# Mutating an antibody against a bacterial ArsR-type protein

The starting design was an antibody Fv lying along a helix near the C-terminus of its target, a bacterial HTH ArsR-type domain-containing protein.

Target: MGESSIFKVLSDPQRRDILVMLREGRMSAGEIAEKLGVSPPALSYHLRLLKGAELVTEYKEKNFVYYELNTSVLQELILWVEQFGGRKA

Starting design: VH: QVQLVQSGAEVQKPGASVKVSCKASGYTFTTYLINWVRQATGQGLEWMGWMIPNSGKTGYAQKFQGRVTLTRNTSISTAYMELTSLRSEDTAVYYCATFRHLVFRSRTYEAYWGQGTLVTVSS VL: DIQLTQSPSSLSASVGDSVTITCRASQGNGKETAWYQQRPGKVPEVLIYAGSKLQSGVPSRFSGSGSGTDFTLTISSLQPEDVATYYCQKMELFLVTFGQGTRLEIK

Predicted structure:
């Protein structure tokens, strides 16, 4: 769940696609599976890794499990990347 | 260890501008995002905007868009907030602050506040 | 921008009481929330972050709960030093919002 865990989780293009899908708001697991075009077990694996890296948060509402971006983790990643982009003033 | 030290109190007339400084120490200035928050006497906290020190990128609360400018000088680890077209309702204590979830090391939340700068706007 | 509605705006309670302050966000379902205590004449200090995590050095009588658009701060066994204004905060990426505050008085 440290730096290497986050970057390892981000190395998969499907997990990056899931994160991009979530930028507009929460999605249920079913909605994600439909848009991604993957089997339920494959999606469940991806979501478990994303949740374990704290890149998404999971919560239950009525009969559905929803996922949402953890933007605090994204903020830290963005600030880390920004350290490289600021050379030359 | 982490300190944010702000410039002193200011008195301004309506229509003027004010620029408050915030000097950071005890950490690498470019690693934390700087926020500005104000608080009128007896009132609540009001977020004004954020600034990324390394790039100078900013974002402003809608209420302050067009009147506030956030800048920095990285060589002296100092952030600045300038508020223009001052009105009496801008009388408040102005804070610089960091709000940061640390993921890469400790998974903790860090919030550090400057001591505040009173800006008084009166005729 | 996210809007936060905090309730009640003020309350008065006795030492030993349990009080609950609520915060409702106009959007967002994440746990990127915090609770602050501002004692008279002091800068705000973090009590609770990430929904329910207690900041180091904060007494365990403070607890946070909830997620999504509704979250709460509970102070059990109220103490005289808890006289303060309490603010909820929500962050979304770099965007920050504070609730309007809840002023707590001890009687």
């Amino acid at each position: 769940m440290g730096e290497s865990s986050i970057f390892k989780v981000l190395s998969d293009p499907q997990r990056r696609d899931i994160l991009v899908m979530l930028r507009e708001g929460r999605m249920s697991a079913g909605e994600i599976a439909e848009k991604l075009g993957v089997s339920p077990p494959a999606l469940s694996y991806h979501l478990r890794l994303l949740k374990g890296a704290e890149l998404v948060t999971e919560y239950k509402e009525k009969n559905f499990v929803y996922y949402e971006l953890n933007t605090s983790v994204l903020q830290e990643l963005i600030l880390w990347v920004e350290q490289f982009g600021g050379r030359k003033a | 260890q982490v300190q944010l030290v702000q410039s002193g109190a200011e008195v301004q007339k309506p229509g003027a501008s004010v620029k408050v400084s915030c000097k950071a120490s005890g950490y690498t200035f470019t690693t934390y995002l700087i926020n500005w928050v104000r608080q009128a006497t007896g009132q609540g906290l009001e977020w004004m905007g954020w600034m990324i020190p390394n790039s100078g990128k900013t974002g402003y609360a809608q209420k302050f868009q067009g009147r506030v400018t956030l800048t920095r000088n990285t060589s002296i680890s100092t952030a600045y907030m300038e508020l223009t077209s001052l009105r009496s309702e801008d009388t408040a204590v102005y804070y610089c602050a960091t709000f940061r979830h640390l993921v890469f090391r400790s998974r903790t939340y860090e919030a550090y506040w400057g001591q505040g700068t009173l800006v008084t706007v009166s005729s | 921008d996210i809007q936060l509605t905090q309730s009640p705006s003020s309350l008065s309670a006795s030492v030993g009481d349990s009080v609950t302050i609520t915060c409702r966000a106009s959007q967002g379902n994440g746990k990127e929330t915090a609770w602050y205590q501002q004692r008279p004449g002091k800068v705000p200090e973090v009590l609770i972050y990430a929904g329910s995590k207690l900041q180091s050095g904060v007494p365990s009588r403070f607890s946070g709960s909830g997620s999504g658009t509704d979250f709460t701060l509970t102070i059990s066994s109220l103490q005289p030093e808890d006289v303060a204004t309490y603010y909820c905060q929500k962050m979304e990426l770099f965007l920050v919002t504070f609730g309007q505050g809840t002023r707590l008085e001890i009687k």

Numbering runs sequentially along each chain; binder residues are labelled heavy-chain or light-chain, and other numbered residues are the target's. The light chain met the helix around T71 and Q75, heavy-chain CDR-H3 covered E76 and nearby I6, and CDR-H2 reached E82. All structures and binding effects here were computed, not measured. Each design was built on the best so far, called the parent.

## Light-chain E32L

Light-chain E32, in CDR-L1, had packed against N70 and T71 and hydrogen-bonded to T71 and the backbone of T71 and S72. With leucine there, the binder was predicted to bind less avidly. No reliable pose emerged, but leucine's side chain cannot hydrogen-bond, which probably mattered at this polar site.

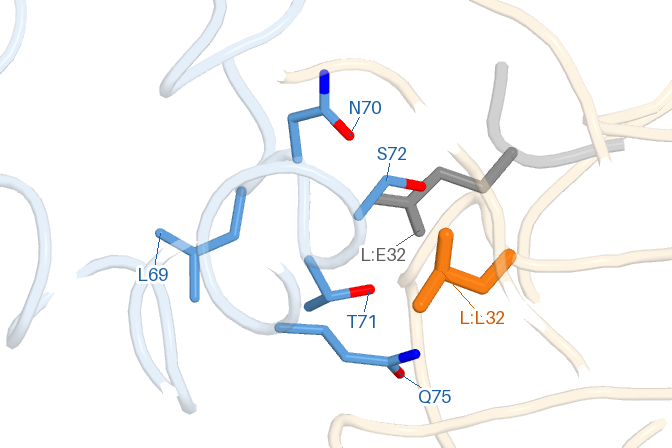
Light-chain E32L near T71 and S72, with the old side chain gray, the new one orange and target residues blue. The close-ups each come from a single predicted structure, whose polar contacts are dashed; the description keeps to bonds found in a majority of the models.

## Heavy-chain N54H + light-chain E32H

Heavy-chain N54 had hydrogen-bonded to the backbone of E82, while light-chain E32 held T71 and S72. With both histidines in place, the binder appeared in the model to underperform the parent. Its pose was uncertain. A rigid ring might have fitted either polar site poorly.

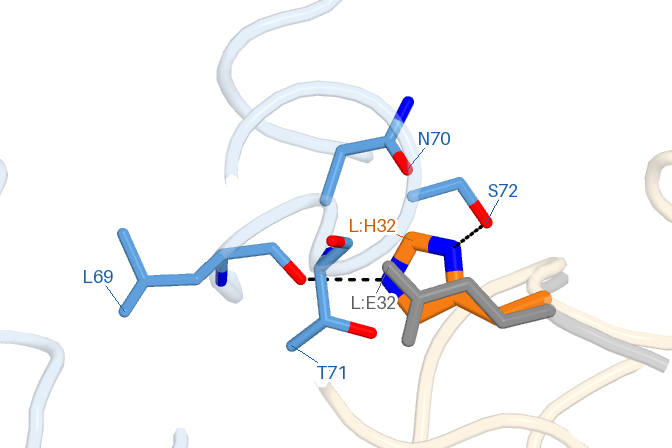
Light-chain E32H beside N70, T71 and S72.

## Heavy-chain I52V + light-chain L93F

Heavy-chain I52 had rested against L79 and E82. Light-chain L93 had packed among T71, L74, Q75 and I78, its backbone hydrogen-bonded to T71 and Q75. All told, this variant was predicted to bind more weakly. Without a dependable pose, neither the smaller valine nor the bulkier phenylalanine could be singled out.

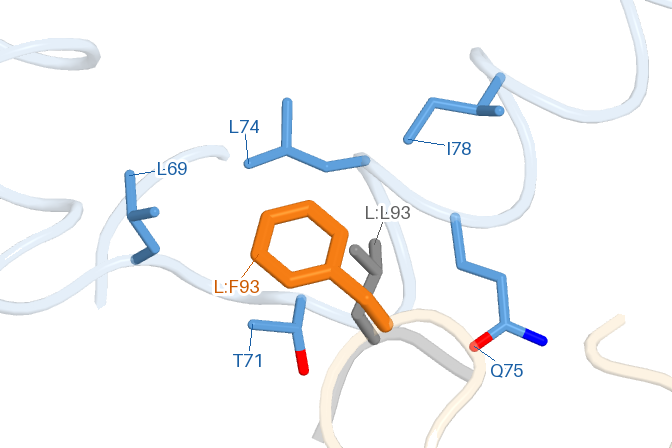
Light-chain L93F among T71, L74, Q75 and I78.

## Heavy-chain L102R + light-chain E92Y

Heavy-chain L102 had only grazed E76, and light-chain E92 had sat near the similarly charged E68. With these mutations, predicted binding was tighter, and the design became the parent. The arginine still only grazed E76, whereas the tyrosine packed against T71 and hydrogen-bonded to the backbone of R23. Replacing repulsion with contact plausibly helped, although neither mutation was tested alone.

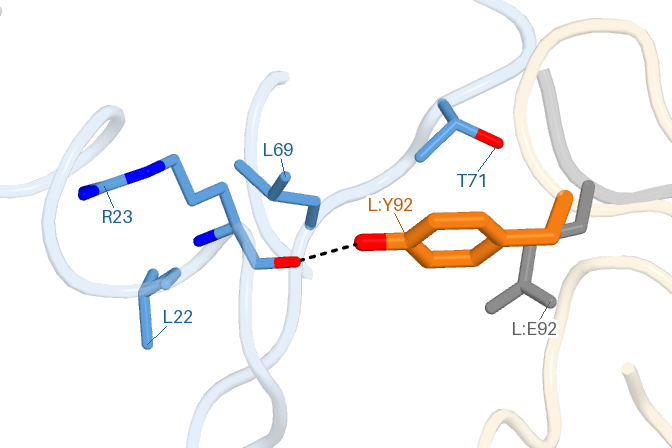
Light-chain E92Y near R23 and T71.

## Heavy-chain T31V

Heavy-chain T31, in CDR-H1, had made only glancing contact with L79. With valine in place, the modelled binder appeared to match the parent, which was retained. Valine stayed equally peripheral, suggesting that the threonine hydroxyl had contributed little. A new salt bridge from heavy-chain R102 to E76 brought no evident benefit.

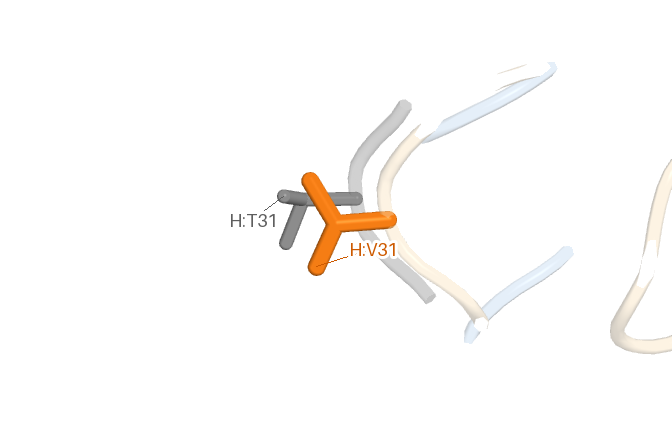
Heavy-chain T31V, with no target residue close enough to draw.

## Heavy-chain F104Y + light-chain F94W

Heavy-chain F104 had packed against E3, I6, E76 and L77, its backbone bonded to E76. Light-chain F94 had covered Q75 and I78. Overall, the variant was predicted to bind far more weakly, and it had no trustworthy pose. Both mutations enlarged a ring and added a polar group, which either site might have been too snug to accept.

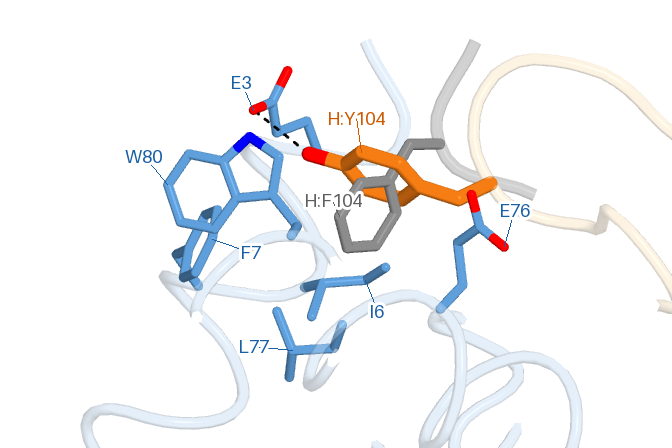
Heavy-chain F104Y near I6, E76 and L77.

## Light-chain G30I + M91H

Light-chain G30 had brushed E68, and light-chain M91 had brushed T71. With this pair, the binder was expected to bind more avidly, and it became the parent. The isoleucine found no lasting contact, but the histidine hydrogen-bonded to S72. Elsewhere, heavy-chain R100 gained a salt bridge to E76, while the backbones of heavy-chain V103 and F104 released it. Giving the S72 hydroxyl a polar partner may have helped, though the credit could not be divided.

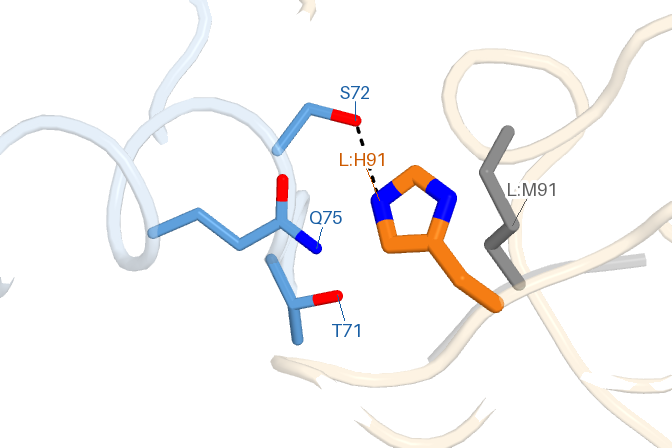
Light-chain M91H beside T71, S72 and Q75.

## Light-chain L93V

In this parent, light-chain L93 had packed against T71 and L74, with backbone bonds to T71 and Q75. With valine in place, the binder appeared to equal the parent in predicted affinity, so leucine stayed. Valine lost L74 but kept the T71 packing and backbone bonds, suggesting that slight shortening was tolerable.

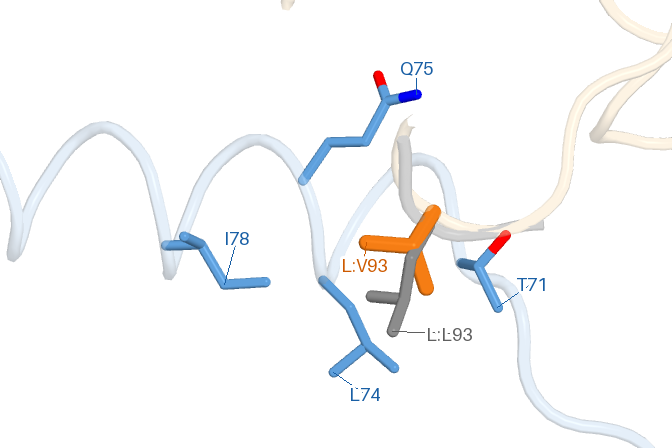
Light-chain L93V near T71, L74, Q75 and I78.

## Heavy-chain F29Y

Heavy-chain F29, in CDR-H1, had made no persistent target contact. All told, the tyrosine variant was predicted to bind more strongly, and it was carried forward. Tyrosine merely skimmed Q83, too little to explain the gain. The effect may have been indirect: heavy-chain L33 and I52 now packed against L79, and heavy-chain V103 against I6, although light-chain L93 lost its bond to Q75.

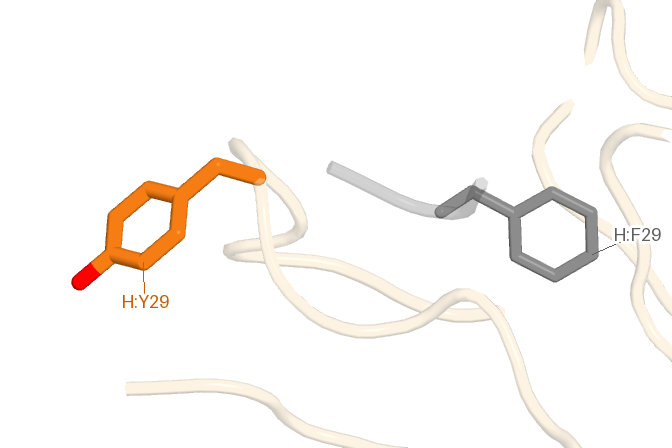
Heavy-chain F29Y, with the old binder laid onto the new pose and no target residue close enough to draw.

## Heavy-chain K57H + light-chain E32T

Heavy-chain K57 had formed a salt bridge with E82, and light-chain E32 had bonded to T71 and its backbone. With these mutations, modelled binding was less avid. Histidine offered E82 only a hydrogen bond. Threonine bonded to N70 and the T71 backbone and packed against S72. Both replacements were shorter and largely uncharged, and either could have caused the decline.

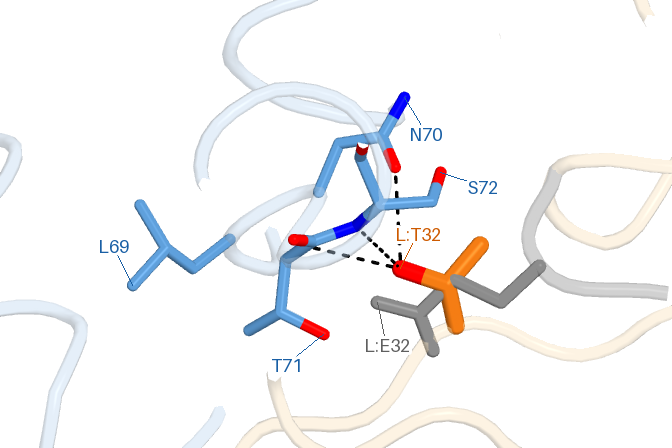
Light-chain E32T beside N70, T71 and S72.

## Heavy-chain R100V + R105T

In CDR-H3, heavy-chain R100 had salt-bridged E76 and packed against L79, while heavy-chain R105 had no stable contact. With both mutations in place, the binder appeared in the model to outbind the parent, and replaced it. Valine kept the L79 packing, and threonine hydrogen-bonded to E76 through side chain and backbone. Heavy-chain T30 and N54 also engaged Q83. Short, well-placed side chains may together have outweighed the lost salt bridge.

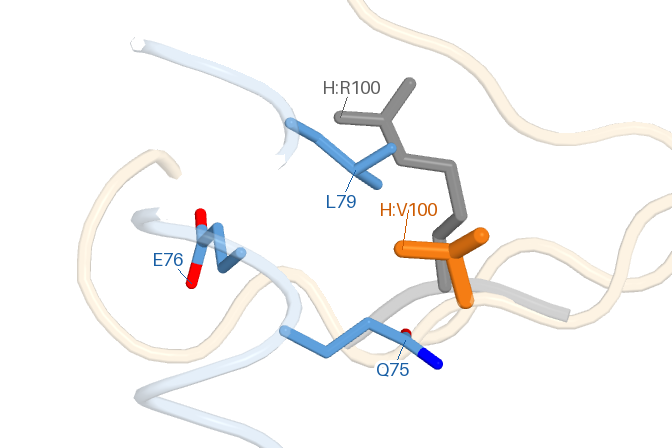
Heavy-chain R100V near Q75, E76 and L79.

## Heavy-chain S55K + light-chain L93G

Heavy-chain S55 had hydrogen-bonded to and packed against E82, while light-chain L93 lay among T71, L74, Q75 and I78. Overall, this variant was predicted to bind more weakly. Lysine packed against E82 and G86 without a hydrogen bond or salt bridge. Glycine kept the backbone bonds but lost the packing that valine had partly preserved. Either loss could have been responsible.

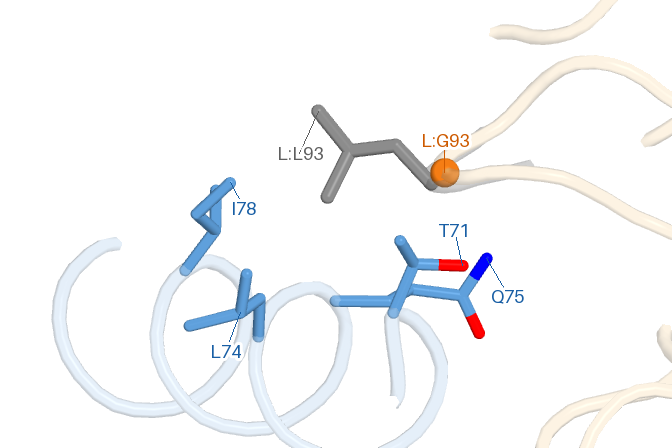
Light-chain L93G near T71, L74, Q75 and I78.

## Light-chain Y92L + L93F

Light-chain Y92 had packed against T71, and light-chain L93 against the patch from T71 to I78. With these mutations, the binder was expected to bind far less avidly. The new leucine scarcely reached T71. Phenylalanine kept the backbone bonds but packed toward L69, giving up Q75 and I78. Both designs containing it fared poorly, hinting at a shape mismatch, although it was never tested alone.

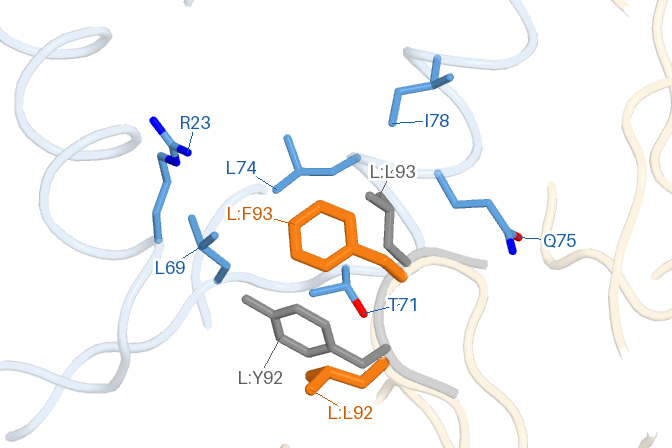
Light-chain Y92L and L93F near R23, L69, T71 and I78.

## Heavy-chain V100R + light-chain E32D

Heavy-chain V100 had packed against L79, and light-chain E32 had held T71. With this pair in place, the modelled binder appeared to fall far short of the parent. Arginine restored the E76 salt bridge, and aspartate bonded to T71 and S72, but heavy-chain T30 and N54 lost Q83. The longer arginine or shorter aspartate may have shifted the binder; added polar bonds did not guarantee better predicted binding.

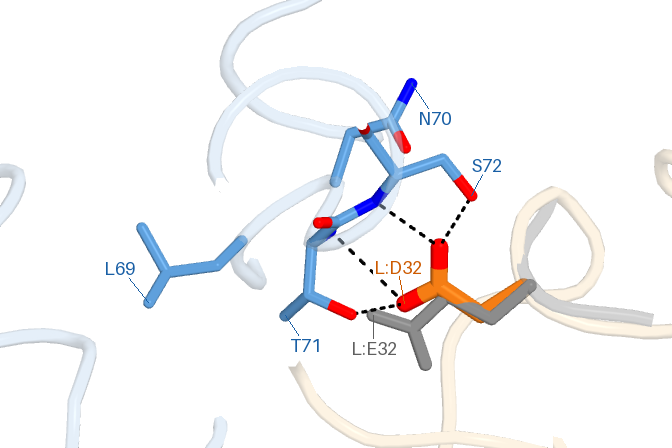
Light-chain E32D beside N70, T71 and S72.

## Heavy-chain Y32M + light-chain F94R

Heavy-chain Y32 had only skirted L79, whereas light-chain F94 had packed against Q75, I78 and L79. All told, the variant was predicted to bind much more weakly. Methionine remained marginal, and arginine kept Q75 and I78 but lost L79. A charge on this hydrophobic patch was the likelier cause, though the methionine could also have contributed.

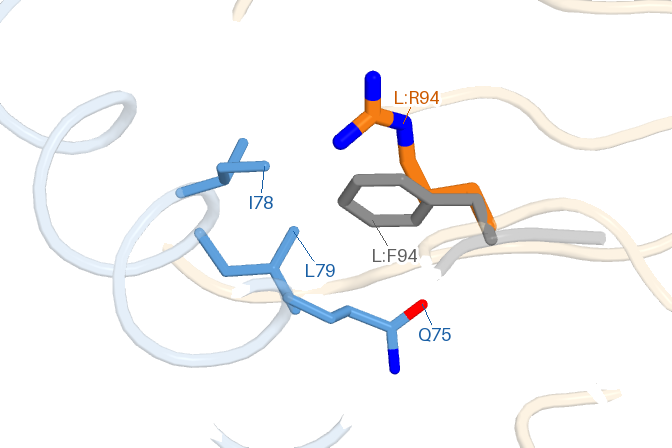
Light-chain F94R against Q75, I78 and L79.

## Light-chain E32N

Light-chain E32 had packed against T71 and bonded to its side chain and backbone. With asparagine, predicted binding was less avid. It hydrogen-bonded to N70, T71 and S72 but lost the packing and the bond to the target backbone. Every replacement here, alone or paired, had fared worse, suggesting that glutamate's reach and charge together suited the site.

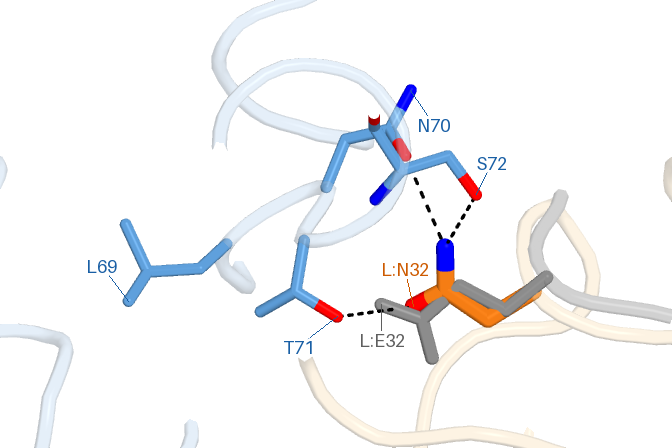
Light-chain E32N beside N70, T71 and S72.

## The final design

The best design carried heavy-chain F29Y + R100V + L102R + R105T and light-chain G30I + M91H + E92Y. It had a confidently modelled interface and was predicted to bind far more strongly than the start.

Final design: VH: QVQLVQSGAEVQKPGASVKVSCKASGYTYTTYLINWVRQATGQGLEWMGWMIPNSGKTGYAQKFQGRVTLTRNTSISTAYMELTSLRSEDTAVYYCATFVHRVFTSRTYEAYWGQGTLVTVSS VL: DIQLTQSPSSLSASVGDSVTITCRASQGNIKETAWYQQRPGKVPEVLIYAGSKLQSGVPSRFSGSGSGTDFTLTISSLQPEDVATYYCQKHYLFLVTFGQGTRLEIK

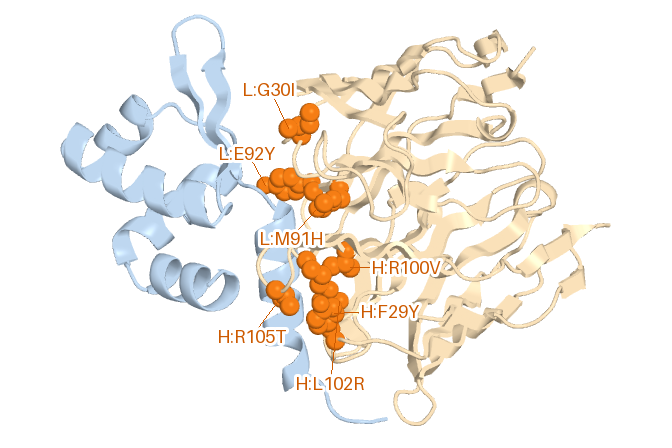
The final complex, with the target pale blue, the binder pale orange and mutated side chains as orange spheres.

## What the target wants

The predictions favor polar partners at the start of the target helix: glutamate at light-chain 32 for T71 and histidine at light-chain 91 for S72, with tyrosine at light-chain 92 packing alongside. The hydrophobic face of L74, I78 and L79 suits leucine or valine at light-chain 93, phenylalanine at light-chain 94, and aliphatic residues at heavy-chain 33, 52 and 100. Tyrosine at heavy-chain 29 seems to assist indirectly.

Heavy-chain V103 and F104 cover the region around I6, V73 and L77, while their backbones and heavy-chain T105 hydrogen-bond to E76. Farther along, E82 pairs with heavy-chain S55 and K57, and Q83 with heavy-chain T30.

The predictions argue against replacing light-chain E32. More tentatively, because these mutations came in pairs, they disfavor an acid near E68, larger rings at the phenylalanine sites, glycine or phenylalanine at light-chain 93, and a charge against I78 and L79.